# Supplementary Note: Substitutions in a 71-residue minibinder against a STAS/SEC14 domain-containing protein

The target was a STAS/SEC14 domain-containing protein from Cytophagales.

Target sequence: MTEFEVLADTPKYSIKLNPEVPCLMIKWRGDMESESYRQALNDTIVWMKERQISKIINDDRKIKKGLAPKDQKWAMGDWLERALEAGYQSMAIIEERDFFKRFPATQLSAMTRMHFQGLVKIEYFSTVKAAEEWIKVA

Starting binder sequence: MLAEIKKQLEELLAKVEASPKKFPEAITLVRQLLAHIEALEGEGNPDDDNPFVRRYSMFAFMLTTYWERNQ

The two are predicted to dock like this:
Amino acid sequence: MTEFEVLADTPKYSIKLNPEVPCLMIKWRGDMESESYRQALNDTIVWMKERQISKIINDDRKIKKGLAPKDQKWAMGDWLERALEAGYQSMAIIEERDFFKRFPATQLSAMTRMHFQGLVKIEYFSTVKAAEEWIKVA
Amino acid sequence: MLAEIKKQLEELLAKVEASPKKFPEAITLVRQLLAHIEALEGEGNPDDDNPFVRRYSMFAFMLTTYWERNQ
Repeated sequence: MTEFEVLADTPKYSIKLNPEVPCLMIKWRGDMESESYRQALNDTIVWMKERQISKIINDDRKIKKGLAPKDQKWAMGDWLERALEAGYQSMAIIEERDFFKRFPATQLSAMTRMHFQGLVKIEYFSTVKAAEEWIKVA
Repeated sequence: MLAEIKKQLEELLAKVEASPKKFPEAITLVRQLLAHIEALEGEGNPDDDNPFVRRYSMFAFMLTTYWERNQ
């Protein structure tokens, strides 16, 4: 299979289903705007329930303006609570290689482990391949 | 935004260090994040939409929330 099912494709993001893991694969593009961001994440809860998916690959490499603090708080509160009820377990986050030159993956992982305390597993990667390999066993 | 995040983390560090309960990993992570912020300031003081500024804001929120939950 050379192409995954496309669940959403908008100017701001795409969501694809990788049936081999299985997982949702989200790719963000451009400026992170509250309406499109929250719509995308709300849709992931629907698909996690309908397709019995617990894992997300989140590709941040094409983001230009980062997510506003209010949306960060919403995602870690309201969305996370509903996602956990839908079976959410883990996320692989893909960042550009230059990001890790400033902020090592080990420090990123330690901060997320401290915050989430085992409720979800979150790890950071510079390639899709590494993210896919990790998320299969996460 | 970067100056505000830095001030929030400096205040958080003082609280964590003064706590009778020990949080050595939290101290380490706050100090690491402060060092990243200081390095970014030295590079020309980026605006609030910079992806690093936004991520540092997120981690400051995460560390603060961790501290508040463990009082």

Every structure, contact and binding outcome described here was computed, not measured in an experiment.

## Binder position 29 and target residues A110, M111 and M114

As a variant of the best design so far, here the starting design, L29F was predicted to be a weaker binder of the target. L29 sat on the binder's second helix, against target residues A110, M111 and M114. F29 touched the same three, but elsewhere binder D49 lost its salt bridge with target K65, and binder Q32 lost its contact with target Q107. The bulkier ring may have fitted less easily. The starting design was kept.

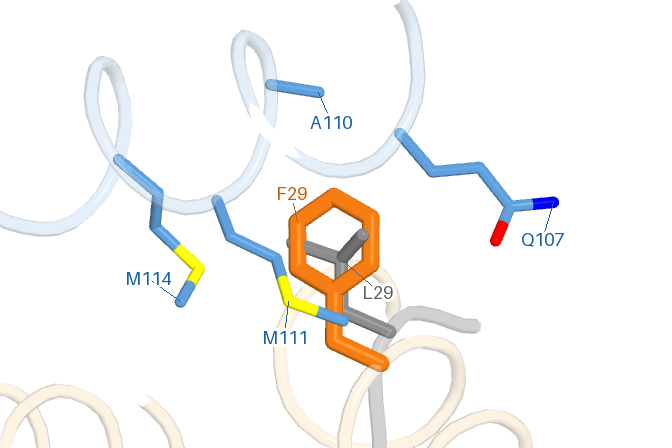
Close-up of L29F near target residues Q107, A110, M111 and M114, with the old side chain in gray, the new one in orange and the target in blue. Each close-up shows one of several predicted models, with close polar atoms joined by dashes; the text follows the consensus of the predictions, so the two can differ.

In our computational screen, L29I combined with S57N was predicted to weaken binding. I29 kept only M111 of the three target residues that L29 had touched, a loss consistent with its different, branched shape. On the third helix, N57 gained a hydrogen bond to target Q72, where S57 had made only slight contact. The two substitutions were not separated, and neither was carried forward.

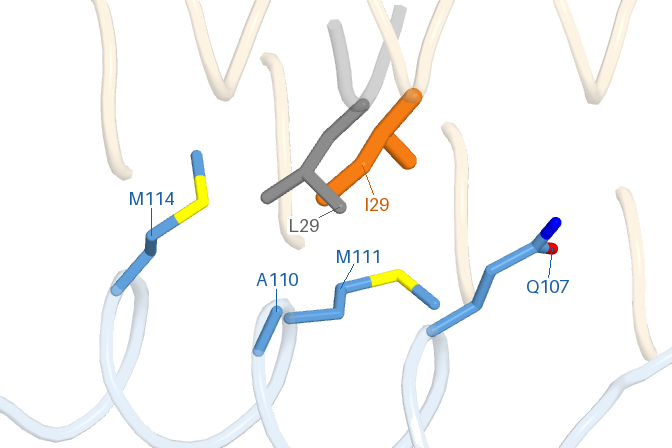
Close-up of L29I near target residues Q107, A110, M111 and M114.

Consequence of L29K together with F61P: predicted binding was greatly weakened. In the starting design, F61 lay on the third helix against target K73 and M76. The model could not place the variant reliably, so its contacts cannot be read. Lysine brings a charge to a largely hydrophobic site and proline tends to disrupt helices, so either could have contributed. The starting design remained in place.

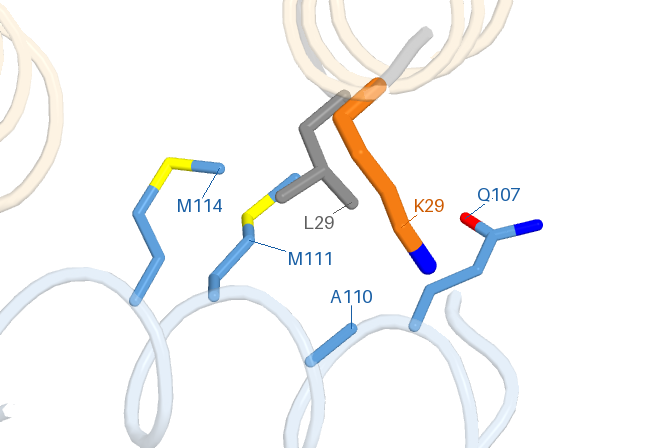
Close-up of L29K, laid onto the earlier design's pose, near target residues Q107, A110, M111 and M114.

## The third helix near D60 and E95, and the second helix near R102

When R55K and F61Y were introduced together into the best design so far, predicted binding to the target improved. K55 preserved the salt bridges with target D60 and E95 and the contact with F99, as expected when one positive charge replaces another. Y61 still lay against target K73 and M76. New contacts appeared elsewhere, including a backbone hydrogen bond between binder D49 and target G66. The share owed to each substitution is unknown; both were carried forward.

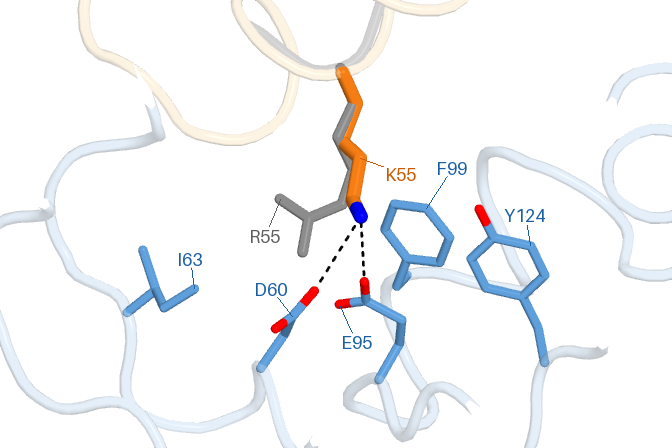
Close-up of R55K near target residues D60, I63, E95, F99 and Y124.

As a variant of that design, H36Q was predicted to be a stronger binder of the target. On the second helix, H36 had hydrogen-bonded to the backbone of target R102 and to Q107, while also touching F103. Q36 kept both hydrogen bonds but not the F103 contact, and binder M62 and L63 newly met target M111. Glutamine, polar and uncharged, appears to suit this site. H36Q joined the best design so far.

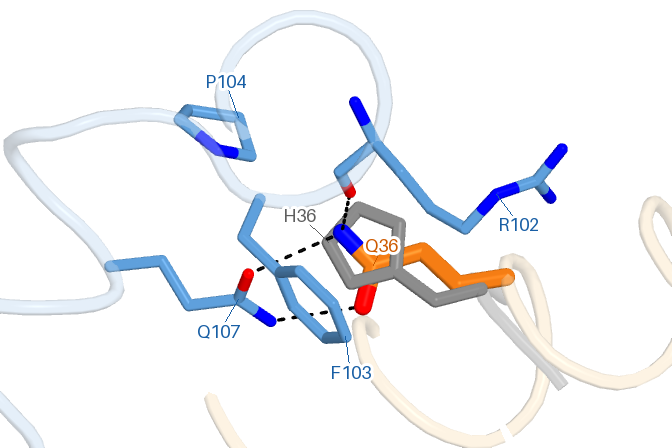
Close-up of H36Q near target residues R102, F103, P104 and Q107.

In our computational screen, K55R with M58E was predicted to leave binding about unchanged. R55 formed salt bridges with target D60 and E95, whereas K55 had reached only E95 in this model; contacts with F99 and F103 persisted. E58 still lay against target Q72, and its backbone hydrogen-bonded there. Arginine and lysine carry the same charge, which may explain why they seemed interchangeable. K55 and M58 were retained.

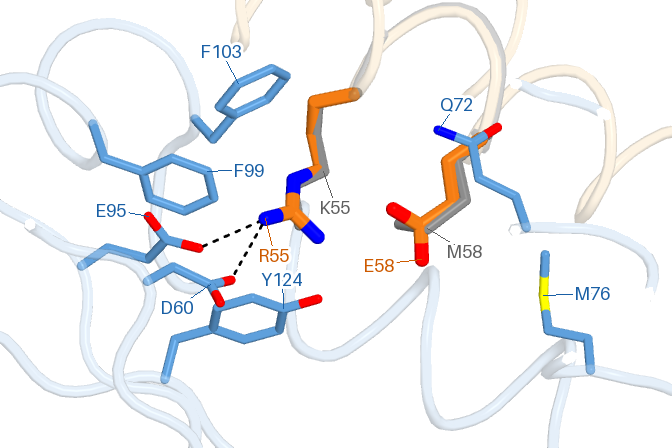
Close-up of K55R and M58E near target residues D60, Q72, M76, E95, F99, F103 and Y124.

Consequence of L40N together with S57A: predicted binding was roughly preserved. L40, on the second helix, had only grazed target R102, and N40 formed a hydrogen bond with it. A57, like S57, made only slight contact with target P69 and Q72. Binder L29 lost its contact with Q107, while L63 gained one with M114. The added hydrogen bond may have been worth little, or offset by other changes. Neither substitution was kept.

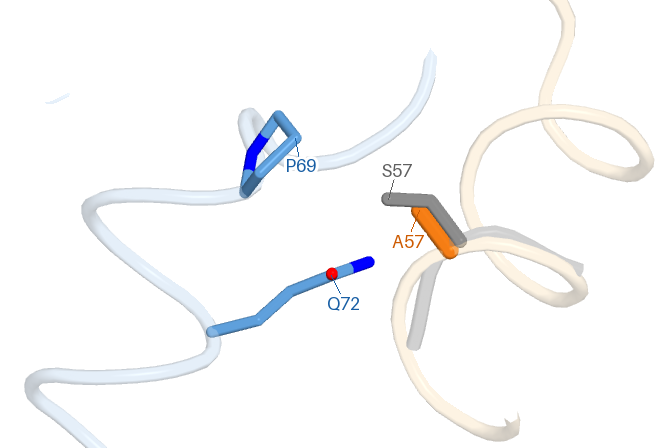
Close-up of S57A near target residues P69 and Q72.

## The end of the third helix at H115, and the charge at R102

When R69Y was introduced into the best design so far, predicted binding to the target declined. R69, late in the third helix, had used its side chain to hydrogen-bond to the backbone of target H115. Y69 made no steady contact with the target, and nearby binder T65 also lost its hydrogen bond to H115. The loss of these polar contacts plausibly accounts for the decline. R69 stayed.

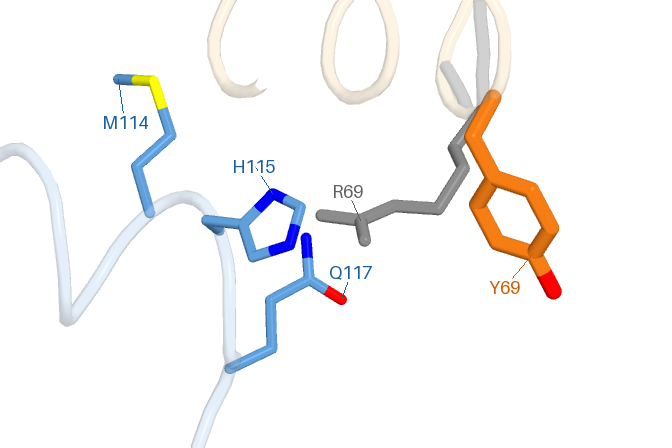
Close-up of R69Y near target residues M114, H115 and Q117.

As a variant of the best design so far, E43R was predicted to be about as effective a binder of the target. E43, on the second helix, had formed a salt bridge with target R102; R43 instead placed a second positive charge nearby. A penalty might have been expected, and the contacts do not explain its absence. Perhaps this salt bridge contributed little. E43 was retained.

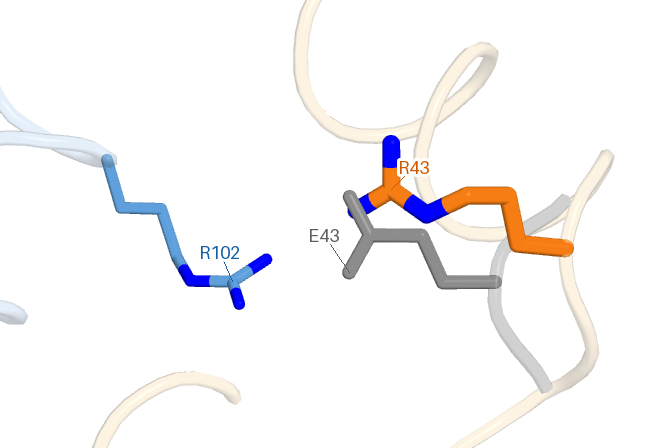
Close-up of E43R near target residue R102.

## The hydrophobic face of the third helix

In our computational screen, F52V combined with F59V was predicted to leave binding about unchanged. V52 kept target F99 and R102 but lost F103; V59 kept F103 and M111 but lost L108. Meanwhile, binder L33 met M111, and K55 touched L108 and hydrogen-bonded to Y124. These gains may have compensated for the smaller side chains. Both phenylalanines remained in the best design so far.

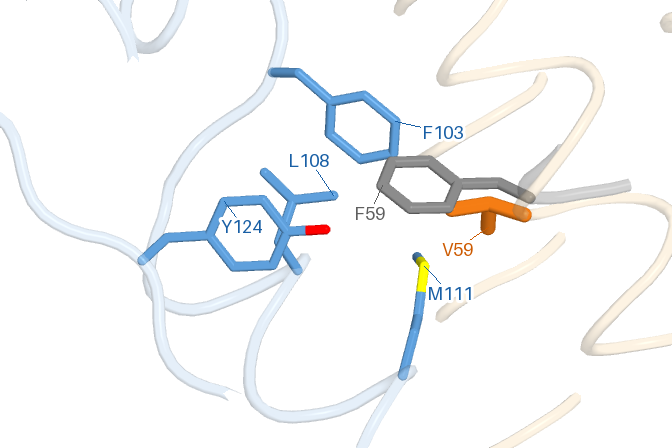
Close-up of F59V near target residues F103, L108, M111 and Y124.

Consequence of M58I together with M62L: predicted binding was greatly weakened. I58 still rested against target Q72. L62 kept M76 and H115, lost M111, and gained both F116 and a backbone hydrogen bond to H115. Contacts of binder P51 with K64 and of R54 with P69 also disappeared. These modest differences do not explain so large a drop, and the two substitutions cannot be told apart. Both methionines were kept.

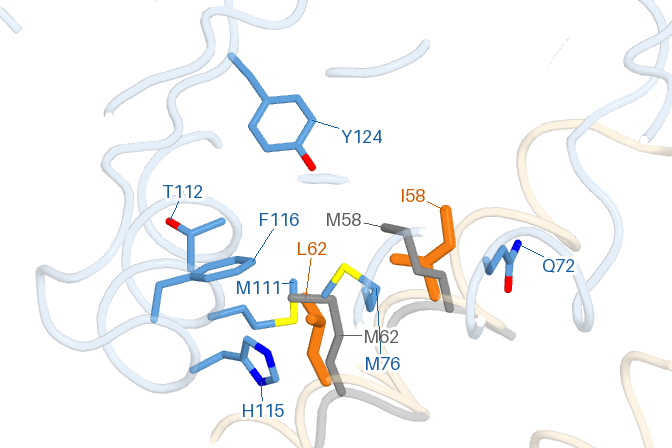
Close-up of M62L and M58I near target residues Q72, M76, M111, T112, H115, F116 and Y124.

When D49T and K55I were introduced together into the best design so far, predicted binding to the target held about steady. T49 gave up the salt bridge with target K65 but still touched it and kept the backbone hydrogen bond with G66. I55 gave up the salt bridge with E95 but stayed against F99 and F103. The retained hydrophobic contacts may have offset the lost charge pairs. D49 and K55 were retained.

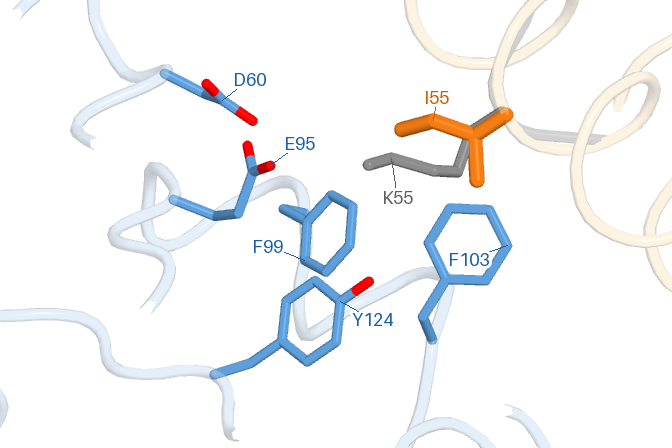
Close-up of K55I near target residues D60, E95, F99, F103 and Y124.

## The target's G66–P69 stretch and the neighboring R102–F103 surface

As a variant of the best design so far, R54F was predicted to be a weaker binder of the target. R54, on the third helix, had used its side chain to hydrogen-bond to the backbones of target G66 and L67, and had also touched A68 and P69. F54 kept contact with G66 and L67 and gained Q72, but its side chain cannot form hydrogen bonds of that kind. Their loss is a likely reason for the decline. R54 stayed.

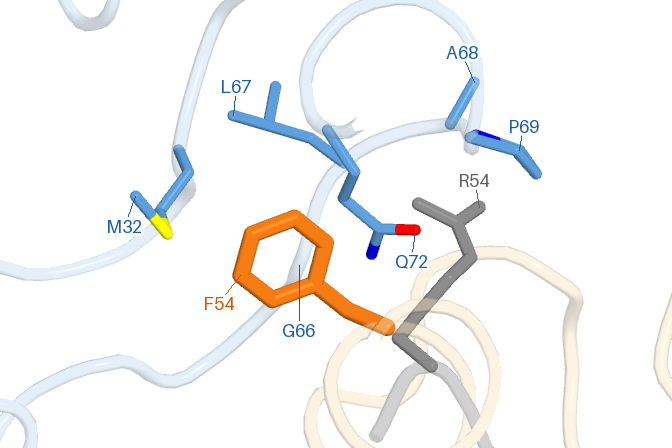
Close-up of R54F near target residues M32, G66, L67, A68, P69 and Q72.

In our computational screen, E43Y with Y56H was predicted to leave binding about unchanged. Y43 lost the salt bridge with target R102 and found no steady contact in its place. On the third helix, Y56 had lain against R102 and F103, and H56 kept only F103. The result again suggests that the charge at position 43 mattered little. The best design so far did not change.

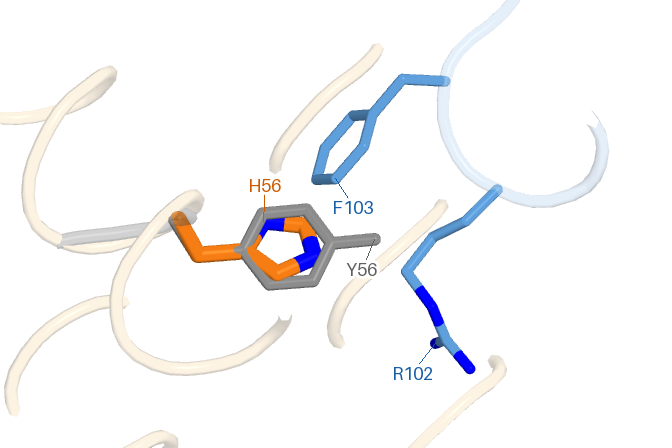
Close-up of Y56H near target residues R102 and F103.

Consequence of L29W together with R69Y: predicted binding was greatly weakened. The model gave no reliable placement, so no contacts can be compared. R69Y alone had brought a smaller predicted decline, which suggests that L29W, or the pairing, added to the damage. Tryptophan's size is one possible cause at a site where phenylalanine had also fared worse than leucine. L29 and R69 were kept.

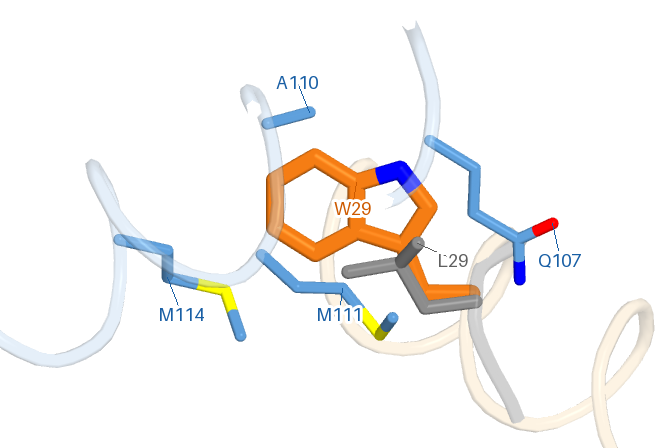
Close-up of L29W near target residues Q107, A110, M111 and M114.

When R54S and Y56F were introduced together into the best design so far, predicted binding to the target improved. S54 lost contact with target A68 and P69, but its side chain hydrogen-bonded to the backbone of L67 and to Q72. F56 kept Y56's contacts with R102 and F103 without the hydroxyl group. Binder S57 also gained a hydrogen bond to Q72. A small polar side chain may suit position 54, though the pair was not separated. Both were carried forward.

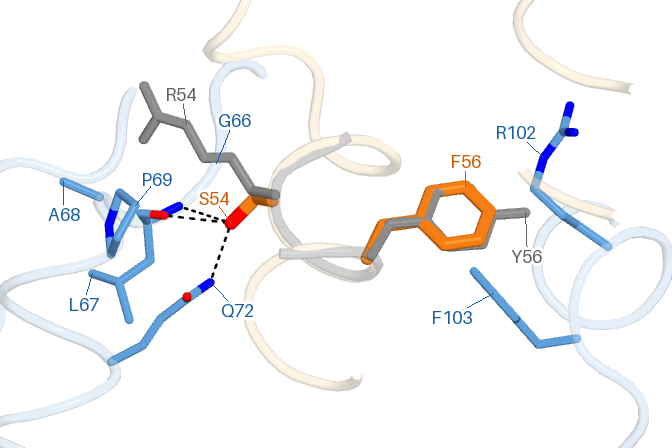
Close-up of R54S and Y56F near target residues G66, L67, A68, P69, Q72, R102 and F103.

## The overall best design

This last variant was the overall best, predicted to bind far better than the starting design. It carried H36Q, R54S, R55K, Y56F and F61Y.

Final binder sequence: MLAEIKKQLEELLAKVEASPKKFPEAITLVRQLLAQIEALEGEGNPDDDNPFVSKFSMFAYMLTTYWERNQ

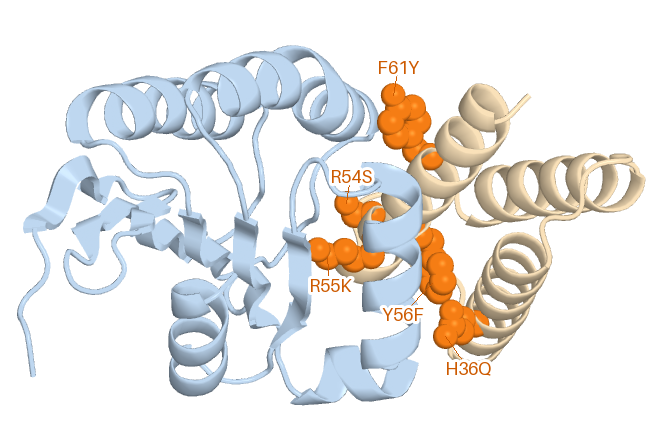
The whole final complex, with the target in pale blue, the binder in pale orange and the side chains that differ from the start as orange spheres.

## What this target wants from a binder

The predictions favored leucine at binder position 29, against target A110, M111 and M114. Phenylalanine was weaker alone, and isoleucine, lysine and tryptophan did worse in combinations. They also favored glutamine at position 36, facing R102 and Q107, and an arginine at position 69 that reaches the backbone of H115.

At position 54, beside G66, L67 and Q72, the predictions favored a side chain able to hydrogen-bond: phenylalanine weakened binding, while serine appeared in an improved pair. Position 56 suited an aromatic residue against R102 and F103, although histidine was tolerated in a pair.

Other positions looked more forgiving. Position 55 accepted lysine, arginine or isoleucine beside F99, and position 43 accepted a lost or even reversed charge near R102. Valines at 52 and 59 were tolerated together. Methionines at 58 and 62 are best not replaced together by isoleucine and leucine, though glutamate at 58 was tolerated alongside K55R. Overall, the predictions advise against oversized or charged residues at 29, proline within the third helix, and the loss of side-chain hydrogen bonds at 54 and 69.